# Problems in Binder Design: An EVE Domain Surface

## The starting design

The target is a bacterial EVE domain-containing protein, and the binder is a 93-residue helical minibinder. Structures and outcomes alike come from a prediction model, not from measurement, and real binding may differ.

Target sequence: MKNNIETDYLIFVSSDGKKNGYEIFNDRIKQNLWPIYVKTPQLINVKIGKKIIFYIAGNGVNSQHFIASAIIDRIEDQKNTDSDPNQEFKQILFNVKFSNLKKFNKYINIKDHIDQLTFIEKNKRSIYGLYFQGGVCKINKQSYEYIINHS

Starting binder sequence: SIVEDAKELLKEVKRLGSKKVRDAADVIVKVLREGEEEHARKALKILRKGVKKILKKVKKLKKEGKSKKEIDKEMFKGVLKTLFEVLKILQKD

Predicted structure:
């Protein structure tokens, strides 16, 4: 059995909402609560022990960068079905808490590294933003280690 | 198949529910399709129990004269609870 069949690596995406994606990232990390929505892709893979890289999407401060890493430490059921205040009209299914949060010393611009990130197909490099729609993206070990090694 | 059984179990909930209820039910089917087969079989049992609870609650609320909007809100809560429980089973080692 190949050791890469089950993915251990995810990207969590902070997108622009009522604040820019970087501000939203900082708010969520400060509260140690990351919302996972009912329609979020990769729901089956969002579980304790997964290794996470955080990516800032959108057009604001530090956008288009990988900025930090963490490990999923706990998953908490949402006690109400109210929308996320930063992402209107999205229904939260549960919240994630992290351990081992490490902000990168140097934020990594995806555009400078696009050719080296093998989770992105060659013919989709110009539209890489599609991989980050919905807020969670599954990646392979090579891409995770590449990002960590350049951080 | 596990997926077809799940669709059948959710049929009445989707018939009675609003779009948001139907969309959440579709997410349950999607995650069962993605799950490992042994976990998906166990999760199907959880789904059956969850659907039973939802439909029993709907019947009770209708007898109590509750509005369609109030009933749909309770259905949605029930579907989300069931989805969370299904995911916990699917995510086991």
């Amino acid at each position: 059995m190949k050791n890469n069949i089950e993915t251990d690596y995810l990207i969590f995406v902070s997108s622009d909402g009522k604040k820019n994606g970087y501000e939203i990232f900082n708010d969520r990390i400060k509260q140690n609560l990351w919302p996972i929505y009912v329609k979020t892709p990769q729901l089956i893979n969002v579980k304790i022990g997964k290794k996470i890289i955080f990516y800032i999407a959108g057009n604001g401060v530090n956008s288009q960068h990988f900025i930090a890493s963490a490990i999923i430490d706990r998953i908490e059921d949402q006690k109400n079905t109210d929308s996320d205040p930063n992402q209107e009209f999205k229904q939260i299914l549960f919240n994630v808490k992290f351990s081992n949060l490490k902000k990168f010393n140097k934020y990594i611009n995806i555009k400078d590294h696009i050719d080296q990130l093998t989770f992105i197909e060659k013919n989709k490099r110009s539209i890489y933003g599609l991989y980050f729609q919905g807020g969670v993206c599954k990646i392979n070990k090579q891409s995770y280690e590449y990002i960590i090694n350049h951080s | 198949s596990i997926v077809e059984d799940a669709k059948e179990l959710l049929k009445e909930v989707k018939r009675l529910g609003s779009k948001k209820v139907r969309d959440a039910a579709d997410v349950i089917v999607k995650v069962l399709r993605e799950g490992e087969e042994e976990h998906a079989r166990k999760a199907l049992k959880i789904l059956r129990k969850g659907v039973k609870k939802i439909l029993k609650k709907v019947k009770k609320l209708k007898k109590e004269g509750k509005s369609k909007k109030e009933i749909d809100k309770e259905m949605f809560k029930g579907v989300l609870k069931t989805l969370f429980e299904v995911l916990k089973i699917l995510q086991k080692d």

In the model, binder helices 2 and 4 lie against the target. On helix 4, F76, L80, L83, F84, L87 and L90 form a greasy row over target residues that include V38, L43, I44, L93 and F94. Near the end of that helix, the Q91 side chain hydrogen-bonds to the backbone of target L43 and V46, while Q91's own backbone bonds to target K47. On helix 2, V31 and E34 rest on target L43 and I44, and D23 forms a salt bridge with target K39. Binder D93 pairs with target K47, while binder K19 sits near K39, a like charge.

Each round below tests one or more substitutions on the best design so far.

## V31I

Problem: V31 is on helix 2. Up, down, or flat: how does the V31I variant affect predicted binding?

Solution: Flat, by prediction, so V31 stays. Valine and isoleucine both rest on target L43, and L87 also gains contact with target F94. The likely reason is that one greasy side chain replaces another of similar size.

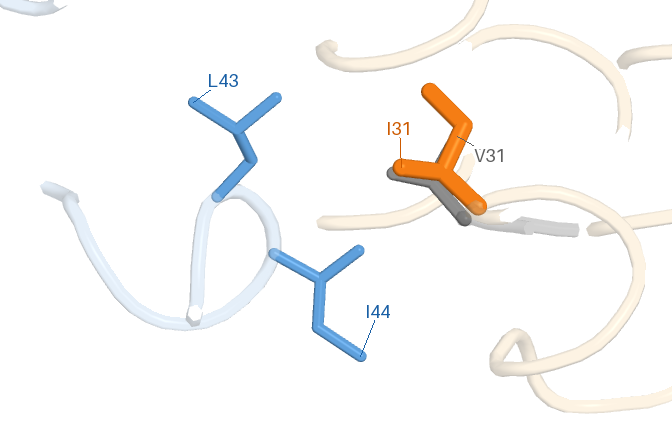
Close-up of V31I near target L43 and I44, with the old side chain gray, the new one orange and the target's residues blue. Each close-up shows one of several predicted models, with close polar atoms joined by dashes; some don't hold up in repeat predictions, and the text doesn't count them.

## E34F

Problem: E34 is also on helix 2. Does predicted binding survive E34F intact?

Solution: No, it is expected to weaken greatly, and E34 stays. Glutamate lies against target I44, but phenylalanine scarcely reaches it. The bulky ring probably fits poorly here, even though its neighbor is greasy.

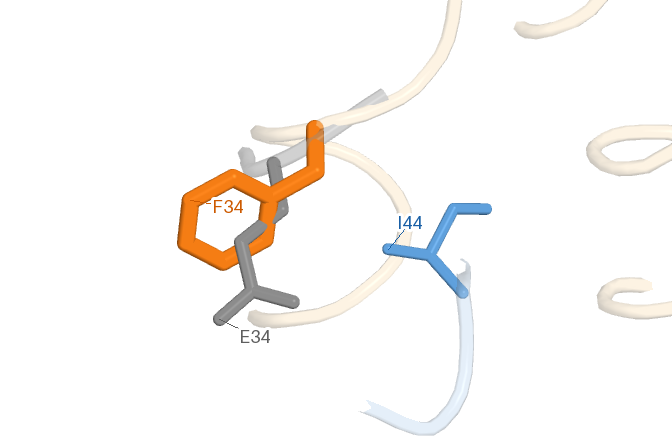
Close-up of E34F near target I44.

## Q91E

Problem: Q91 is near the end of helix 4. Summarise the predicted binding consequence of the Q91E variant for the target.

Solution: Sharply reduced binding, by prediction; Q91 is kept. Glutamine's side chain bonds to the backbone of target L43 and V46, and its own backbone bonds to K47. With glutamate, the model finds no reliable placement for the binder. The two side chains are close in size, so the added negative charge is the likely problem.

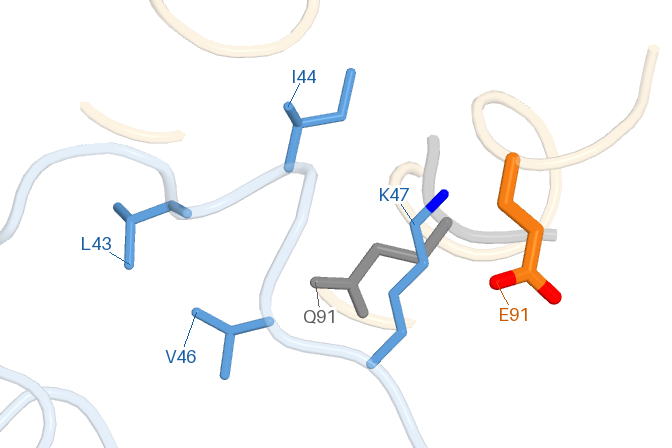
Close-up of Q91E near target L43, I44, V46 and K47.

## L87F

Problem: L87 is on helix 4, one turn before Q91. Up, down, or flat: how does L87F affect predicted binding?

Solution: Down, in the model's view, and L87 stays. Phenylalanine keeps the contact with target L43 and adds I75 and F94, yet Q91 loses its side-chain bonds to the backbone of L43 and V46. The larger ring may be disturbing its neighbor, at a cost the extra contacts do not repay.

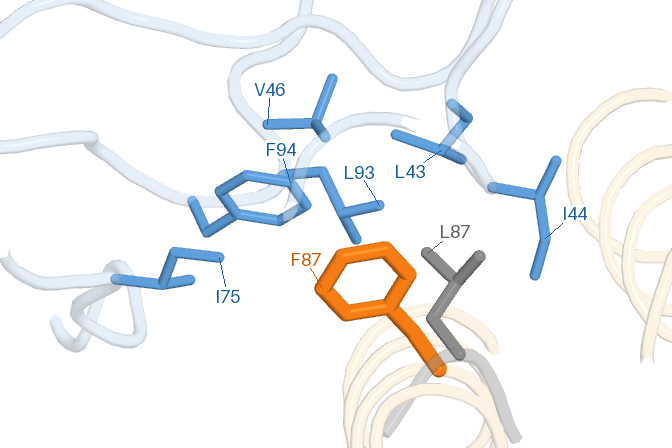
Close-up of L87F near target L43, I44, V46, I75, L93 and F94.

## L80Q, L83M and K92P

Problem: L80 and L83 are on helix 4, and K92 is in the tail after it. Does predicted binding survive these three substitutions intact?

Solution: No, a large loss is predicted, and none is carried forward. L80 touches target V38 and L93, L83 touches L93, and K92 has no steady contact. The changed binder has no dependable predicted position. Polar glutamine is a plausible weak point in a greasy spot, but the round cannot separate the three.

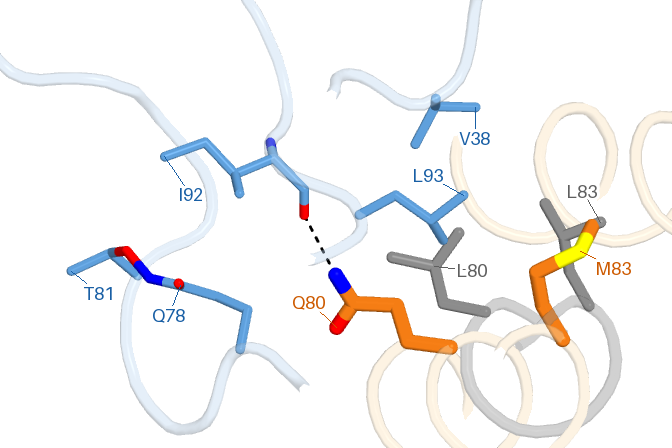
Close-up of L80Q and L83M near target V38, Q78, T81, I92 and L93.

## F76L

Problem: F76 is on helix 4, at the far end of the greasy row from Q91. Summarise the predicted binding consequence of the F76L variant.

Solution: Enhanced binding, by prediction, so L76 joins the best design so far. Phenylalanine touches target T81 and Q91; leucine keeps only T81, and L80 lets go of V38. Fewer contacts accompany a better result, so the contacts do not explain it. A smaller side chain may simply fit more easily.

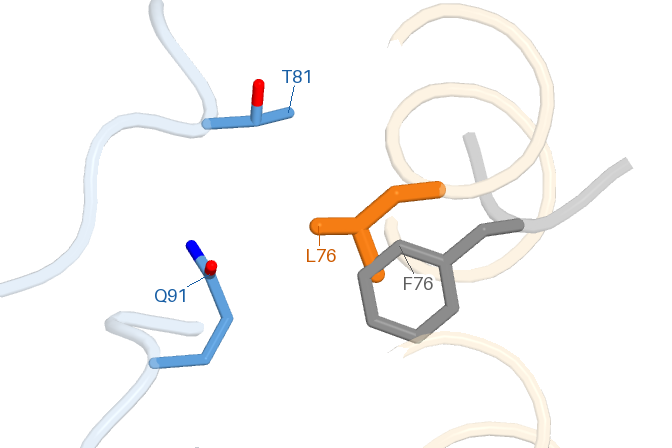
Close-up of F76L near target T81 and Q91.

## K73Q

Problem: K73 is on helix 4, one turn before L76. Up, down, or flat: how does K73Q affect predicted binding?

Solution: Flat, as modelled, and K73 stays. Lysine and glutamine both graze target T81 and do little more. Removing a charge probably matters little where contact is this slight.

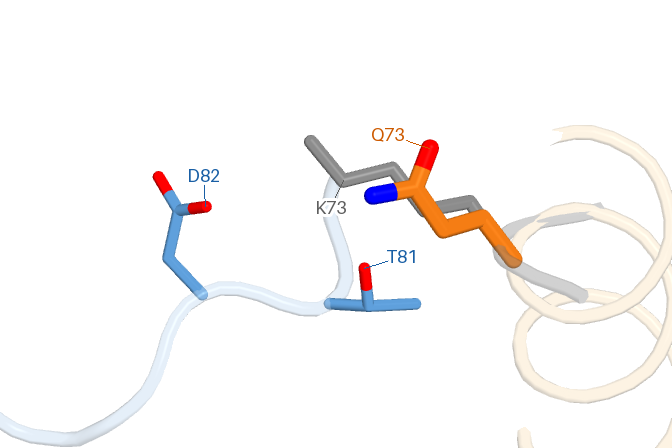
Close-up of K73Q near target T81 and D82.

## V27T

Problem: V27 is on helix 2, one turn after D23. Does predicted binding survive V27T intact?

Solution: Yes, and it is predicted to improve, so T27 joins the best design so far. Valine rests on target V38. Threonine keeps that contact and adds a side-chain hydrogen bond to V38's backbone. The likely gain comes from adding a polar group with little change in size.

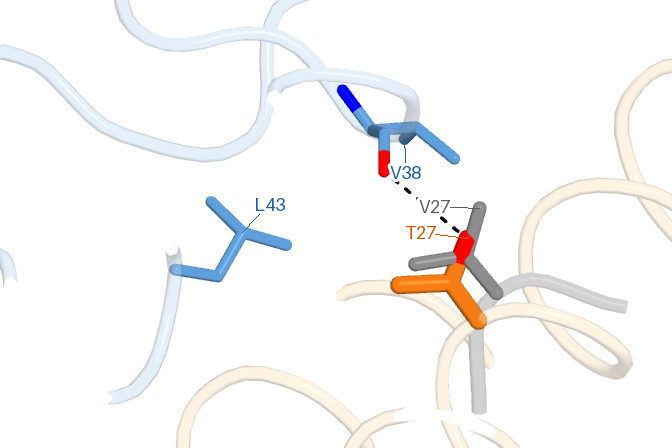
Close-up of V27T near target V38 and L43.

## A43G

Problem: A43 is on helix 3. Summarise the predicted binding consequence of the A43G variant.

Solution: Unaltered binding, by prediction, and A43 stays. Neither residue has a steady contact with the target, which probably explains the small effect.

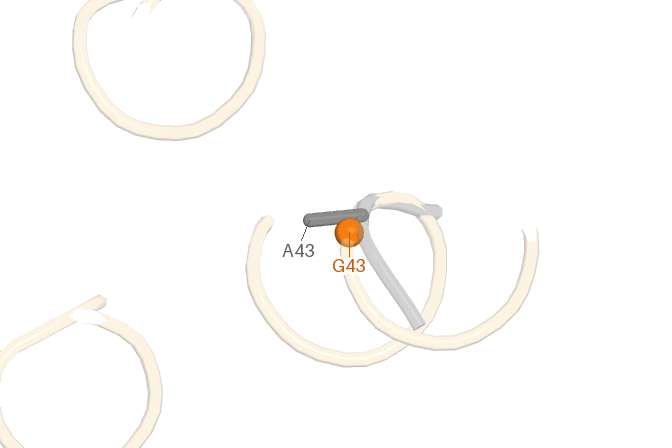
Close-up of A43G, with no target residue close enough to be drawn.

## K30E, L76F and F84L

Problem: K30 is on helix 2, while L76 and F84 are on helix 4. L76F restores the starting residue. Up, down, or flat: how does the triple variant affect predicted binding?

Solution: Down, the model suggests, and all three are dropped. K30's faint touch on target T40 and P41 disappears. F76 trades T81 for Q91, and L84 gives up I75 and F94, keeping D77 and gaining L93. L80 also loses Q91 and L93. Losing the aromatic ring at 84 may hurt, but the blame cannot be divided.

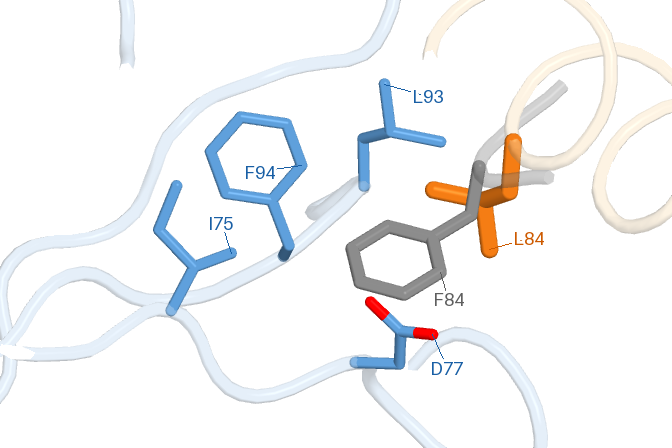
Close-up of F84L near target I75, D77, L93 and F94.

## K19E

Problem: K19 is near the start of helix 2. Does predicted binding survive K19E intact?

Solution: Yes, intact as far as the model can tell, and K19 stays. Lysine sits near target K39, a like charge. Glutamate removes that clash but makes no steady contact of its own, which may be why nothing is gained.

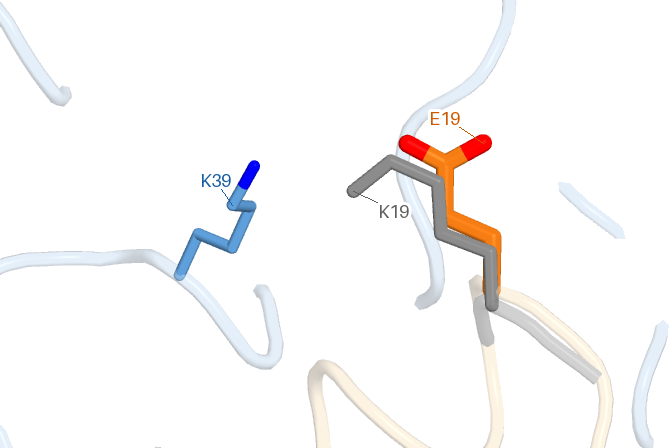
Close-up of K19E near target K39.

## A24I, K30L and D93I

Problem: A24 and K30 are on helix 2, and D93 is the binder's last residue. Summarise the predicted binding consequence of this triple variant.

Solution: Strongly reduced binding, by prediction; none is kept. I24 still rests on target V38, as alanine does. L30 loses lysine's light touch on T40 and P41, I93 loses the salt bridge with K47, and L80 loses L93. An uncharged side chain cannot replace that salt bridge, though the round does not show how much this matters.

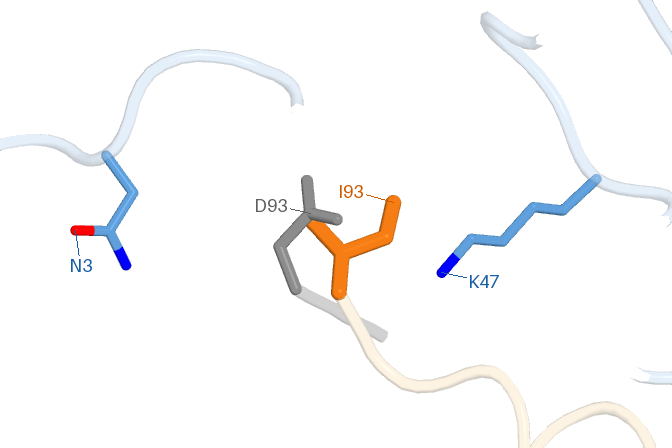
Close-up of D93I near target N3 and K47.

## V31L, A43G and I89E

Problem: V31 is on helix 2, A43 on helix 3 and I89 on helix 4. Up, down, or flat: how does the triple variant affect predicted binding?

Solution: Up, by prediction, and all three join the best design so far. L31 only skims target L43 and I44, where valine rests firmly on L43. Positions 43 and 89 have no steady contact before or after. Elsewhere, L83 gains V38 and L87 gains F94, while L80 loses L93. A43G alone is flat in an earlier round, but the contacts do not show which substitution, or combination, brings the gain.

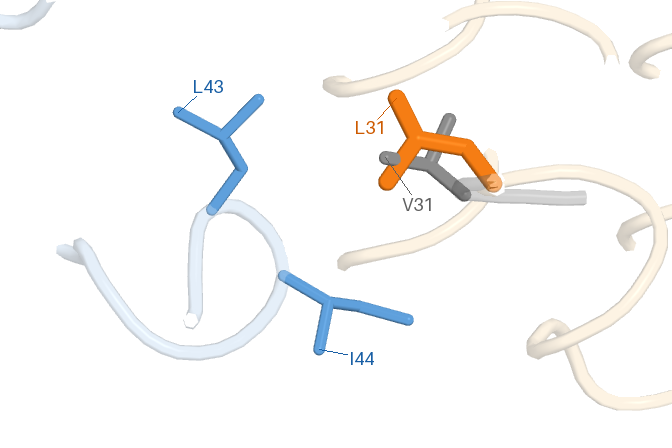
Close-up of V31L near target L43 and I44.

## D23K, L83M and Q91D

Problem: D23 is on helix 2, and L83 and Q91 are on helix 4. Does predicted binding survive all three intact?

Solution: No, it is expected to fall far, and the three are rejected. D23 has its salt bridge with target K39, L83 touches V38 and L93, and Q91 bonds to the backbone of L43, I44 and V46. The variant gets no trustworthy placement. K23 would set positive charge against K39, one likely fault among three inseparable changes.

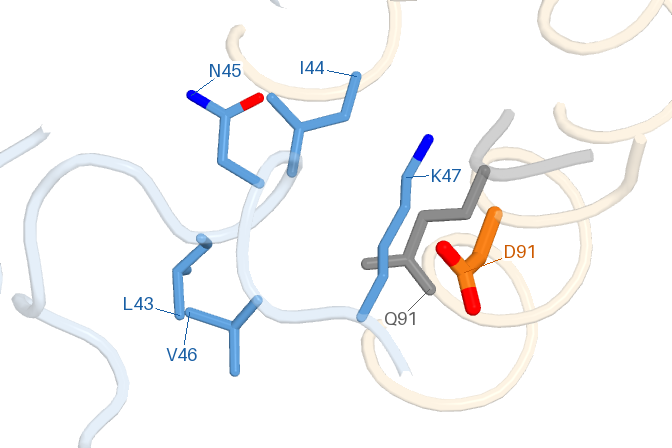
Close-up of Q91D near target L43, I44, N45, V46 and K47.

## L83M

Problem: Here L83M stands alone on helix 4. Summarise its predicted binding consequence.

Solution: Reduced binding, by prediction, so L83 stays. Methionine touches the same target residues as leucine, V38 and L93, and L31 even gains L43. The contacts do not explain the loss.

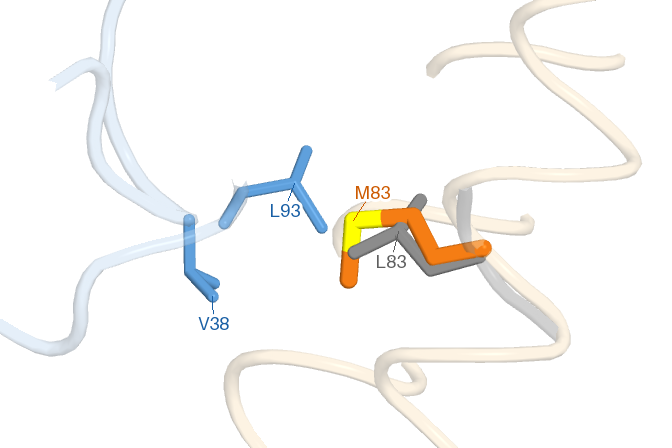
Close-up of L83M near target V38 and L93.

## D23E, L87N and L90Y

Problem: D23 is on helix 2, and L87 and L90 are on helix 4. Up, down, or flat: how does the triple variant affect predicted binding?

Solution: Down, and by a wide margin in the model; none is carried forward. E23 keeps the salt bridge with target K39. Y90 keeps I44 and adds a bond from its backbone to K47. N87, however, only brushes L43 and F94, which leucine holds firmly, and Q91 loses its bond to L43's backbone. Polar N87 is a reasonable suspect, but not an isolated one.

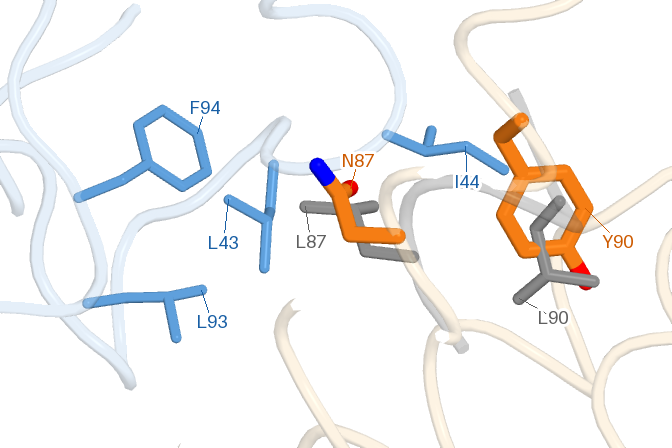
Close-up of L87N and L90Y near target L43, I44, L93 and F94.

## L80F

Problem: L80 is in the middle of the helix 4 row. Does predicted binding survive L80F intact?

Solution: No, it is predicted to weaken severely, and L80 stays. Leucine touches only target Q91, while phenylalanine reaches V38, T81, Q91 and L93. L83 loses V38 in exchange. The ring may be too bulky here, though the contacts alone do not account for so large a drop.

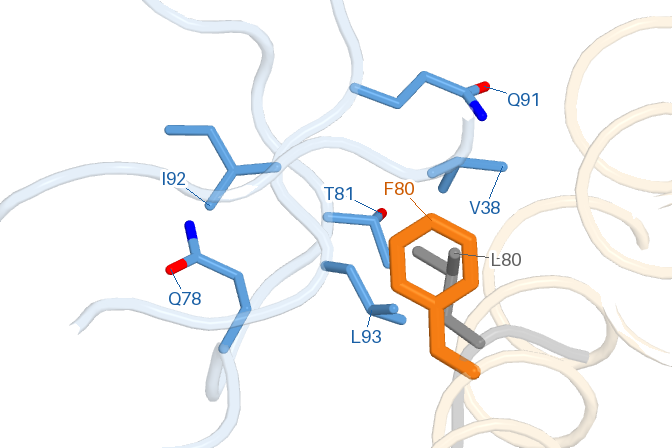
Close-up of L80F near target V38, Q78, T81, Q91, I92 and L93.

## L87P

Problem: L87 is within helix 4. Summarise the predicted binding consequence of the L87P variant.

Solution: Greatly reduced binding, by prediction, and L87 stays. Proline loses target L43 and F94, and Q91 loses both its side-chain bond to L43's backbone and its backbone bond to K47. Proline fits poorly inside a helix, which probably explains the damage.

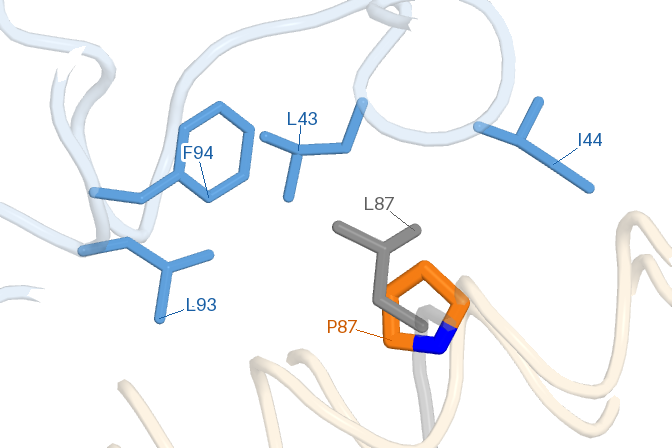
Close-up of L87P near target L43, I44, L93 and F94.

## The final design

The overall best carries F76L, V27T, V31L, A43G and I89E, and is predicted to bind far better than the starting design.

Final binder sequence: SIVEDAKELLKEVKRLGSKKVRDAADTIVKLLREGEEEHARKGLKILRKGVKKILKKVKKLKKEGKSKKEIDKEMLKGVLKTLFEVLKELQKD

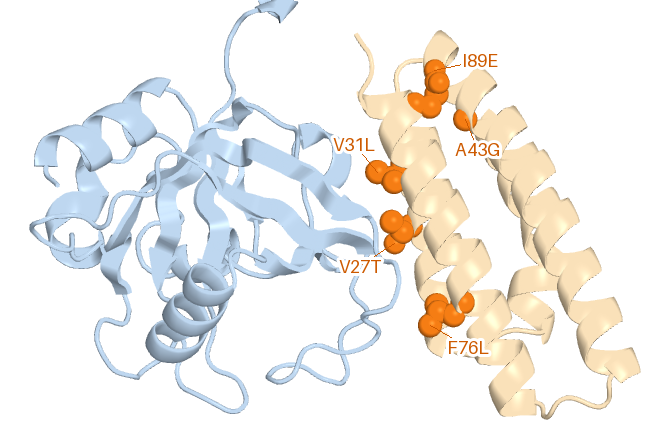
The whole final complex, target pale blue and binder pale orange, with the side chains that differ from the start as orange spheres.

## What this target wants from a binder

The predictions favor a leucine-rich helix 4 against the target's greasy patch. Leucine does best at 80, 83 and 87: phenylalanine is worse at 80 and 87, methionine is worse at 83, and proline is very damaging at 87. Leucine is also preferred to phenylalanine at 76. Phenylalanine at 84 looks worth keeping, though its replacement is tested only alongside other changes.

Position 91 favors glutamine, whose neutral side chain bonds to the target's backbone. Glutamate fails there alone, and aspartate fails in company.

On helix 2, threonine at 27 suits the edge of V38, and phenylalanine at 34 is best avoided. An acid at 23 can pair with K39, and aspartate at 93 with K47, but the value of either pairing is never isolated. Position 31 tolerates isoleucine, and leucine there appears only within a successful trio.

The broader lesson is that more contact is not always better. At 80 and 87, a larger side chain touches more of the target and is still predicted to bind less well.